# Reading a minibinder interface on a DUF317 protein

A tyrosine sits on a target loop, beside a set of strands rich in aromatic side chains and a helix with charged ones. This site belongs to a DUF317 domain-containing protein from Ornithinimicrobium, and the binder is a helical minibinder of 79 residues. Every structure and effect on binding described here is computed, not measured.

Target sequence: MKPSPGEVASRVTAIVESPWPRHLEDGLPWLQSFGIDTDTAEETPRRGADRSWHMAAMPSWGAVRAGWGTYRDEFADIFWFLWDGESSADVLRAADDLARALTDVHGDPREVTEATQYSGGSWWWQLEQHSIEMYAYSGAVNPDGYPTGSPCVQLHIDLRAVAEPREAEARRTHG

Starting binder: MTEEEKRRKVMKILLEILEAILKGEISYAEARDKLKQTARETKDDPELHGIAVNIMNNAEAGEKRQLKKILDSLKKKLE

Computed backbone of the complex, before any changes:
């Protein structure tokens, strides 16, 4: 698997131990320092106080794509789609290995949802200043017979001080 | 509220989020936050949890065809 689960866990640790830039203009060089080719990203349509970029290339990680976002001009999160298109078994094994590696460094996740016929599992580590969330997609066909997409792992790191107010606003406006 | 009523309420929330995504009425970040909340709240309901995370993955990946398939499935469940 490229990148290895251990390499991913090391990168997550480097990011959460790094001082996060406050604003996007300092955030771009910071993202680049982790291997993200920010010039290849596409900004999604802007709505309200949120801005988001996705599908940035990450050449040292092959087909992996990265994204990030801001809320009220503050740098909020980074995310990746890992191992897209690998076999379901390999993706689920890599997710378990990554979860173990993250747990070894950051402690037990606050919540774990086990794999089912509908999803490959999900993990949520809540750290002092950051939240790490992982979702494994097995590529399984759900009970309605539609495909769930190709196997992959979606990994998010949020800065809690910025992301939590954004989440609270989302709850207030839409239930 | 019965468990069936709770499930229907969640399905309606997921449908509204998905429609808003497809119409361009909410940002992907706002959609992700709502879908993360729904996924956390449905950890004991594997089907609803799976729908929430599948919408989230396909929205962030830009897979509009898959989103429309999920939409059609939700509408059938709510008929």
């Amino acid at each position: 698997m490229k990148p290895s689960p251990g390499e991913v866990a090391s990168r997550v640790t480097a990011i959460v131990e790094s001082p996060w830039p406050r604003h996007l203009e300092d955030g771009l060089p910071w993202l680049q320092s982790f291997g993200i080719d920010t010039d290849t990203a596409e900004e999604t349509p802007r709505r309200g106080a949120d801005r988001s970029w996705h599908m940035a290339a990450m050449p040292s990680w092959g087909a992996v794509r990265a994204g990030w976002g801001t809320y009220r001009d503050e740098f909020a999160d980074i995310f990746w789609f890992l191992w897209d298109g690998e076999s379901s078994a390999d993706v689920l094994r890599a997710a378990d290995d990554l979860a173990r590696a993250l747990t070894d460094v950051h402690g037990d996740p606050r919540e774990v949802t086990e794999a089912t016929q509908y999803s490959g599992g999900s993990w949520w580590w809540q750290l002092e200043q950051h939240s790490i969330e992982m979702y494994a997609y097995s590529g399984a066909v759900n009970p309605d017979g539609y495909p769930t997409g190709s196997p992959c792992v979606q990994l998010h790191i949020d800065l809690r001080a910025v992301a939590e107010p954004r989440e609270a606003e989302a709850r207030r406006t839409h239930g | 509220m019965t468990e069936e009523e709770k499930r229907r309420k969640v399905m309606k929330i997921l449908l509204e989020i998905l429609e808003a995504i497809l119409k361009g009425e909410i940002s992907y970040a706002e959609a992700r936050d709502k879908l993360k909340q729904t996924a956390r709240e449905t950890k004991d309901d594997p089907e609803l949890h799976g729908i929430a995370v599948n919408i989230m993955n396909n929205a962030e990946a830009g897979e509009k065809r898959q989103l429309k398939k999920i939409l059609d499935s939700l509408k059938k469940k709510l008929e």

Each design mutates the best design so far and is compared with it. Mutations carry forward only where stated.

## The target's loops and the edge of its helix

Binder Ser73, in helix 4, hydrogen-bonds to target Asp144 and rests against Tyr146. What does S73Y do?

Result: The design is predicted to bind better, and S73Y carries forward. Tyr73 gives up the hydrogen bond but lies against target Tyr146 and Pro147, while binder Ile51 and Asn54 also engage Tyr146. A ring probably covers this loop better than a small polar group.

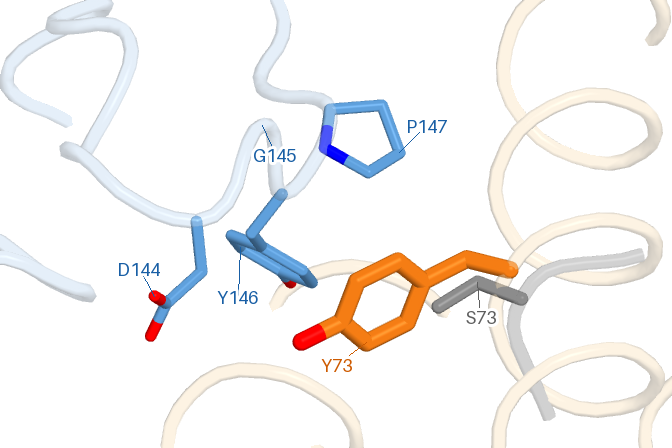
S73Y beside target Asp144, Tyr146 and Pro147, with the old side chain gray, the new one orange and target residues blue. These views use one predicted model apiece and draw its polar contacts as dashes; the text counts only contacts that most of the models share.

Binder Ala29, in helix 2, sits against target Asp50 and Arg166. How does A29W fare?

Result: The modelled interface deteriorates sharply. Trp29 meets target Phe79 instead, and binder Ser27 loses its contacts with target Arg47 and Asp50. The bulky ring appears to displace this corner of the binder.

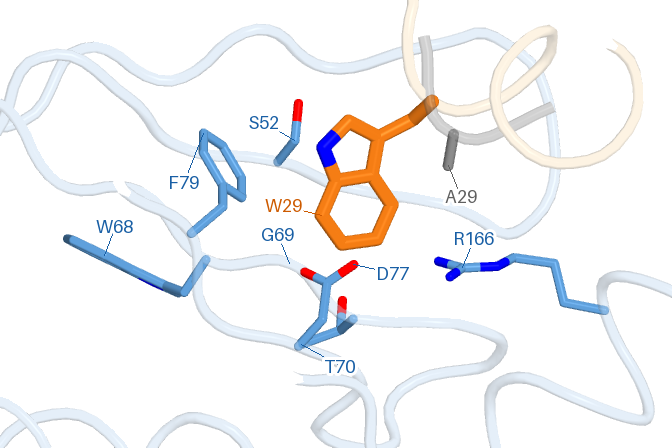
A29W with target Asp77, Phe79 and Arg166.

Binder Glu16 has no lasting target contact, Asp33 forms a salt bridge with target Arg166, and binder Glu60 touches target Phe79 and Phe81 while hydrogen-bonding to His54, Gln154 and His156. What follows from E16A, D33P and E60D?

Result: A weaker binder is expected. Pro33 loses the salt bridge, and Asp60 retains only target Phe81. Shorter reach and proline's strain on a helix could both contribute.

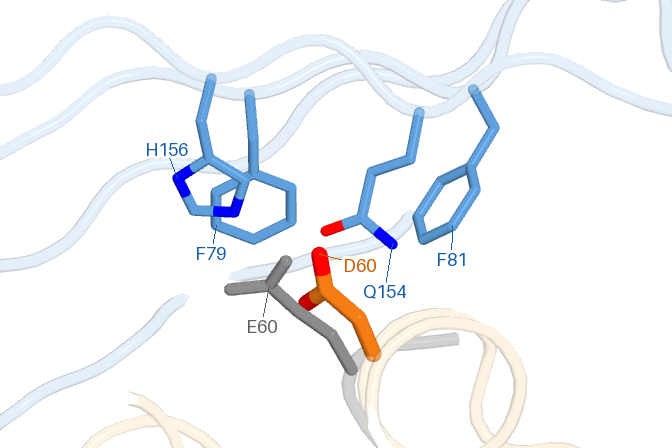
E60D with target Phe79, Phe81, Gln154 and His156.

Binder Gln66, in helix 4, only grazes target Pro147, Thr148 and Gly149. What is the effect of Q66G?

Result: The calculation disfavors it. Gly66 just brushes target Pro147, and binder Asn54 loses its hydrogen bond to target Tyr146. Glycine may loosen the helix facing this loop.

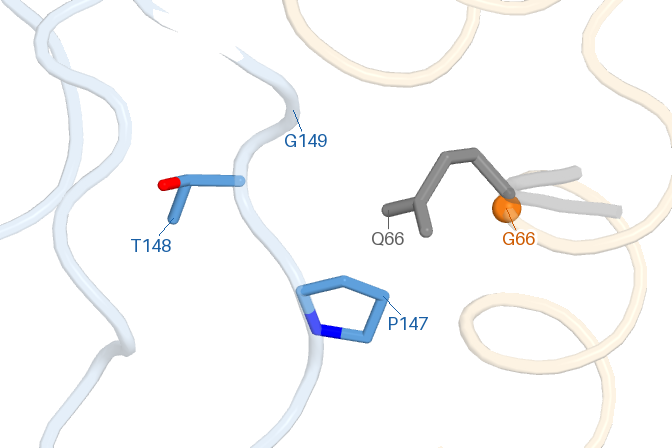
Q66G beside target Pro147, Thr148 and Gly149.

Binder Ile51 and Ala61, in helix 3, touch target Tyr146 and Phe81 respectively, and binder Tyr73 covers target Tyr146 and Pro147. How do I51M, A61S and Y73E compare?

Result: This design is predicted to bind worse. Met51 and Ser61 keep the same partners, but Glu73 loses target Pro147. Removing the ring is a plausible cause, though it is not isolated here.

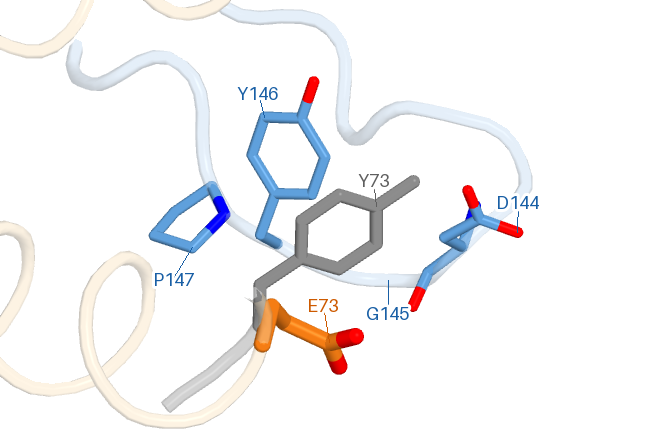
Y73E with target Asp144, Tyr146 and Pro147.

Binder Ile26 skims target Arg47, binder Glu47 leans on target Tyr118, and binder Gln66 lightly meets the target loop around Thr148. What happens with I26V, E47S and Q66E?

Result: A much weaker binder is expected. Val26 and Ser47 keep the same neighbors, and Glu66 still grazes target Thr148. These small contact changes do not explain the loss.

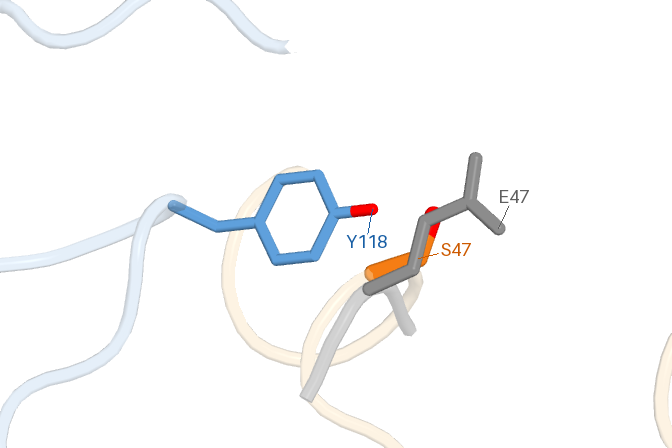
E47S beside target Tyr118.

## The aromatic strands and their charged border

Binder Glu30 hydrogen-bonds to target Thr173, the backbone of binder Gly50 bonds to target Tyr146, and binder Glu60 lies over target Phe79 and Phe81. What do E30K, G50M and E60W bring?

Result: Predicted binding is about the same. Lys30 touches target Ala170, Met50 reaches target Tyr118, Tyr137 and Tyr146, and Trp60 spreads toward target Met55 and Ala66. Lost hydrogen bonds, including those to target Gln154 and His156, may offset the added packing.

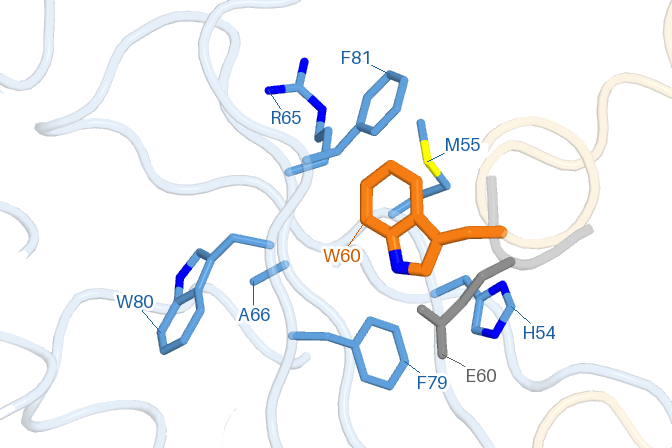
E60W with target His54, Met55, Ala66, Phe79 and Phe81.

Binder Tyr28 and His49 touch target Thr44 and Thr113 respectively, while binder Glu60 hydrogen-bonds to target Gln154 and His156. How do Y28E, H49F and E60Y fare?

Result: The modelled interface improves, and all three mutations carry forward. Glu28 hydrogen-bonds to target Thr44, Phe49 adds target Ser119, and Tyr60 nestles among target His54, Phe79, Phe81 and His156. Tyrosine seems well matched to this cluster of rings, but the credit cannot be divided.

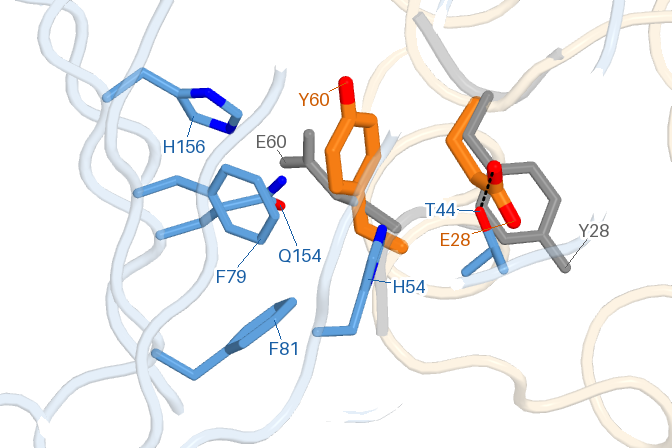
E60Y and Y28E with target Thr44, His54, Phe79, Phe81 and His156.

The backbone of binder Gly24 bonds to target Arg47, binder Asp33 pairs with target Arg166, and binder Lys77 has no persistent partner. What comes of G24A, D33R and K77Y?

Result: The design is disfavored by the calculation. Ala24 keeps the backbone bond, and Tyr77 remains unengaged. Arg33 finds a salt bridge with target Asp50 but sits near target Arg166, where repulsion may outweigh that gain.

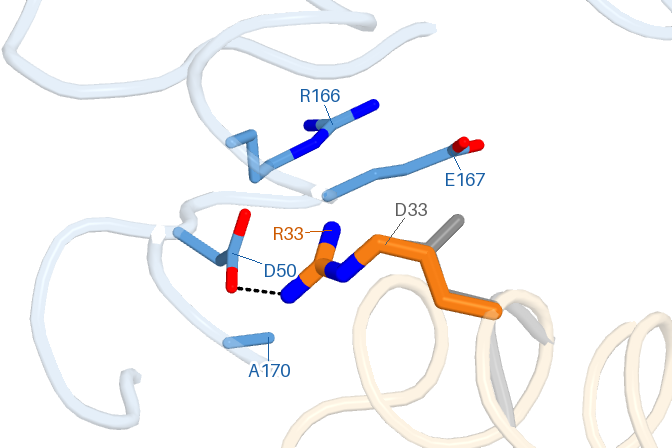
D33R with target Asp50, Arg166 and Glu167.

Binder Lys36 forms salt bridges with target Glu133 and Glu167, binder Val53 touches target Tyr135 and Tyr137, and binder Tyr60 occupies the aromatic cluster. What do K36E, V53I and Y60S do?

Result: The design is predicted to bind far worse. Ile53 adds target Ser119, but Glu36 faces like charges, and Ser60 keeps only Phe81 among its packing partners on the target. Repulsion and lost ring contacts are both likely costs.

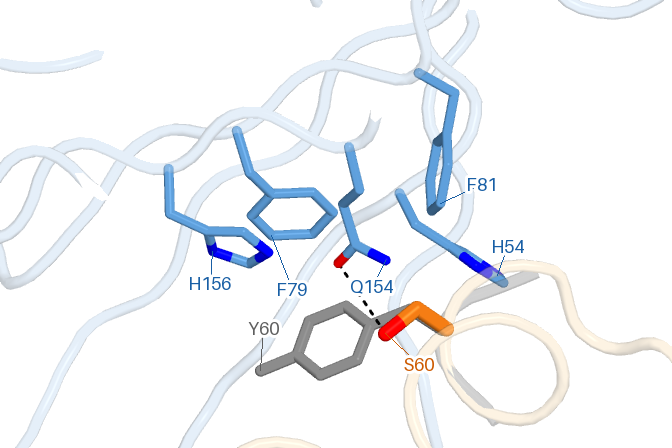
Y60S with target His54, Phe79, Phe81 and Gln154.

Binder Lys36 pairs with target Glu133 and Glu167, binder Gln37 rests on target Arg171, and binder Asn54 bonds to the backbone of target Tyr118. How do K36N, Q37V and N54L compare?

Result: The modelled interface holds about level. Asn36 hydrogen-bonds to target Glu133 and Tyr135, Val37 meets target His174, and Leu54 meets target Pro147 and Thr148. Neutral hydrogen bonds may be able to stand in for the salt bridges.

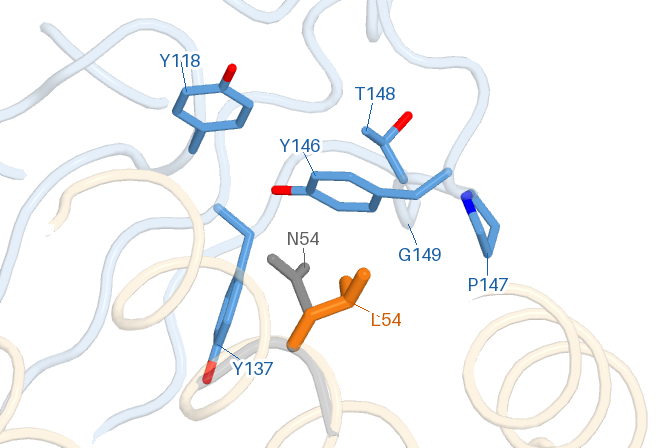
N54L with target Tyr118, Pro147 and Thr148.

## Helix 3 and the target's tyrosines

Binder Met56 lies against target Tyr135. What is the effect of M56I?

Result: Predicted binding hardly changes. Ile56 touches the same tyrosine, suggesting that either hydrophobic side chain serves.

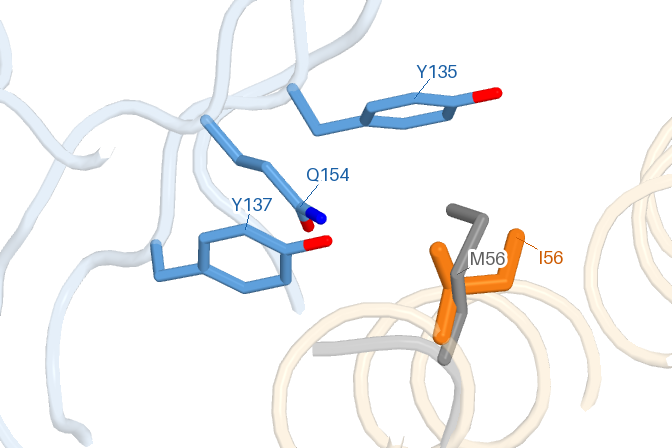
M56I with target Tyr135, Tyr137 and Gln154.

Binder Val53 contacts target Tyr135 and Tyr137, while binder Met56 and Ala61 contact target Tyr135 and Phe81 respectively. What follows from V53L, M56I and A61L?

Result: A stronger binder is expected, and all three mutations carry forward. Leu53 stays on target Tyr135, Ile56 makes only glancing contact, and Leu61 rests on target Phe81. Binder Arg32 gains a hydrogen bond to target Tyr135 but loses one to His156. Since M56I alone is neutral, one or both leucines probably matter, perhaps through a closer fit.

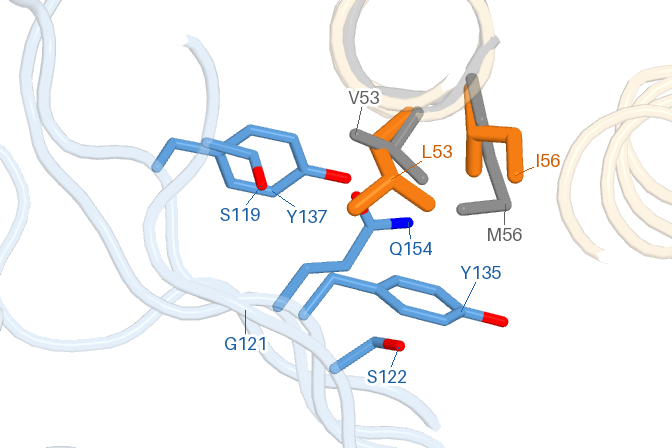
V53L and M56I with target Ser119, Tyr135 and Tyr137.

Binder Gly50 now only brushes target Tyr118, Ser119 and Tyr146. How does G50A fare?

Result: The calculation shows no clear preference. Ala50 settles against target Tyr118, so there seems to be room for a methyl group but little reward.

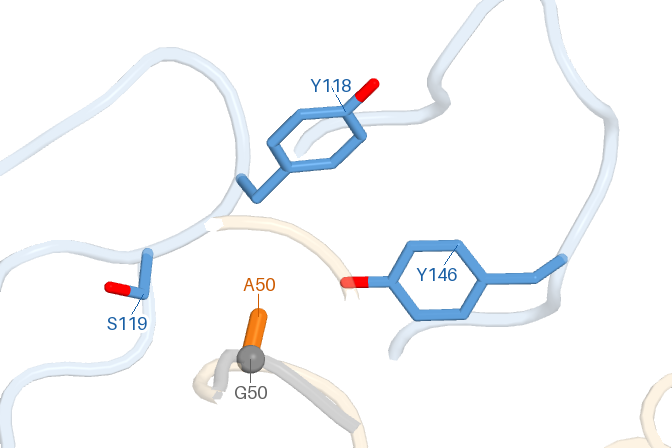
G50A with target Tyr118, Ser119 and Tyr146.

## Across the strands and loops

Binder Glu28 hydrogen-bonds to target Thr44 and touches His54. What does E28M do?

Result: The design is expected to bind about equally well. Met28 keeps target His54 and loses Thr44, suggesting that the hydrogen bond is dispensable or compensated elsewhere.

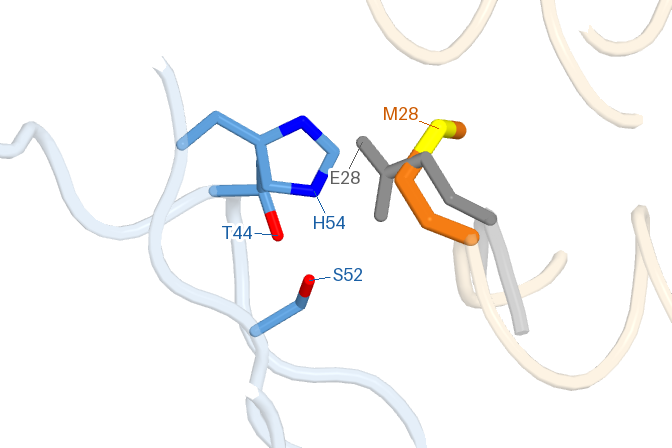
E28M with target Thr44, Ser52 and His54.

Binder Leu53 touches target Tyr135, binder Tyr60 sits in the aromatic cluster, and binder Tyr73 now rests on target Asp144 and Tyr146. What happens with L53I, Y60D and Y73E?

Result: The modelled interface deteriorates greatly. Ile53 adds contacts, but Asp60 no longer packs against target His54, Phe79 or His156, and Glu73 keeps only target Tyr146. Exchanging rings for acids is the likely cost, although isoleucine cannot be cleared.

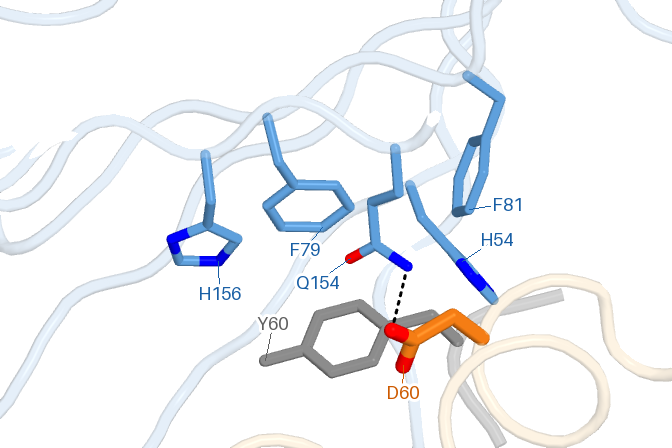
Y60D with target His54, Phe79, Phe81 and His156.

Binder Asp33 pairs with target Arg166, binder Asn54 skims target Tyr137 and nearby loops, and binder Tyr73 touches target Asp144 and Tyr146. How do D33S, N54R and Y73F compare?

Result: Predicted binding stays about level. Ser33 loses the salt bridge, Arg54 lies along target Tyr137, Thr148 and Gly149 and bonds to the Ser150 backbone, and Phe73 keeps target Tyr146. The ring may suffice without its hydroxyl, though gains and losses could be cancelling.

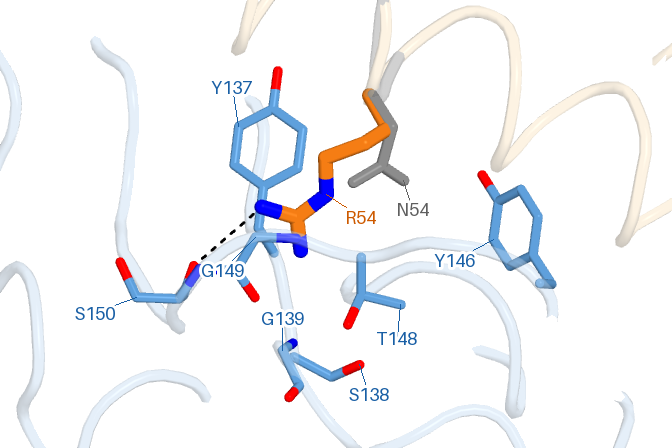
N54R with target Tyr137, Thr148, Gly149 and Ser150.

## The whole interface

The best design overall combines Y28E, H49F, V53L, M56I, E60Y, A61L and S73Y. It is predicted to bind far better than the starting binder, with a confidently modelled interface.

Final binder: MTEEEKRRKVMKILLEILEAILKGEISEAEARDKLKQTARETKDDPELFGIALNIINNAYLGEKRQLKKILDYLKKKLE

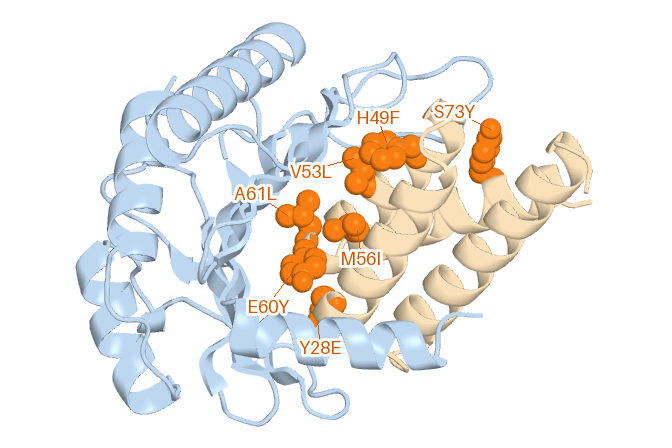
The final complex, with the target pale blue, the binder pale orange and side chains that differ from the start as orange spheres.

The predictions favor an aromatic ring at binder position 73 against target Tyr146, the one gain traced to a single mutation. They also favor designs with tyrosine at 60 among target His54, Phe79, Phe81 and His156, supported along helix 3 by phenylalanine at 49 and leucines at 53 and 61, although this evidence comes from grouped mutations. Binder positions 28, 50 and 56 tolerate the alternatives tried.

On binder helix 2, the predictions favor a small residue at 29, an acidic or small polar one at 33 near target Arg166, and a basic or neutral polar one at 36 near target Glu133. They disfavor tryptophan at binder position 29 and glycine at 66, along with designs carrying proline or arginine at 33, glutamate at 36 or 73, or a short polar side chain at 60.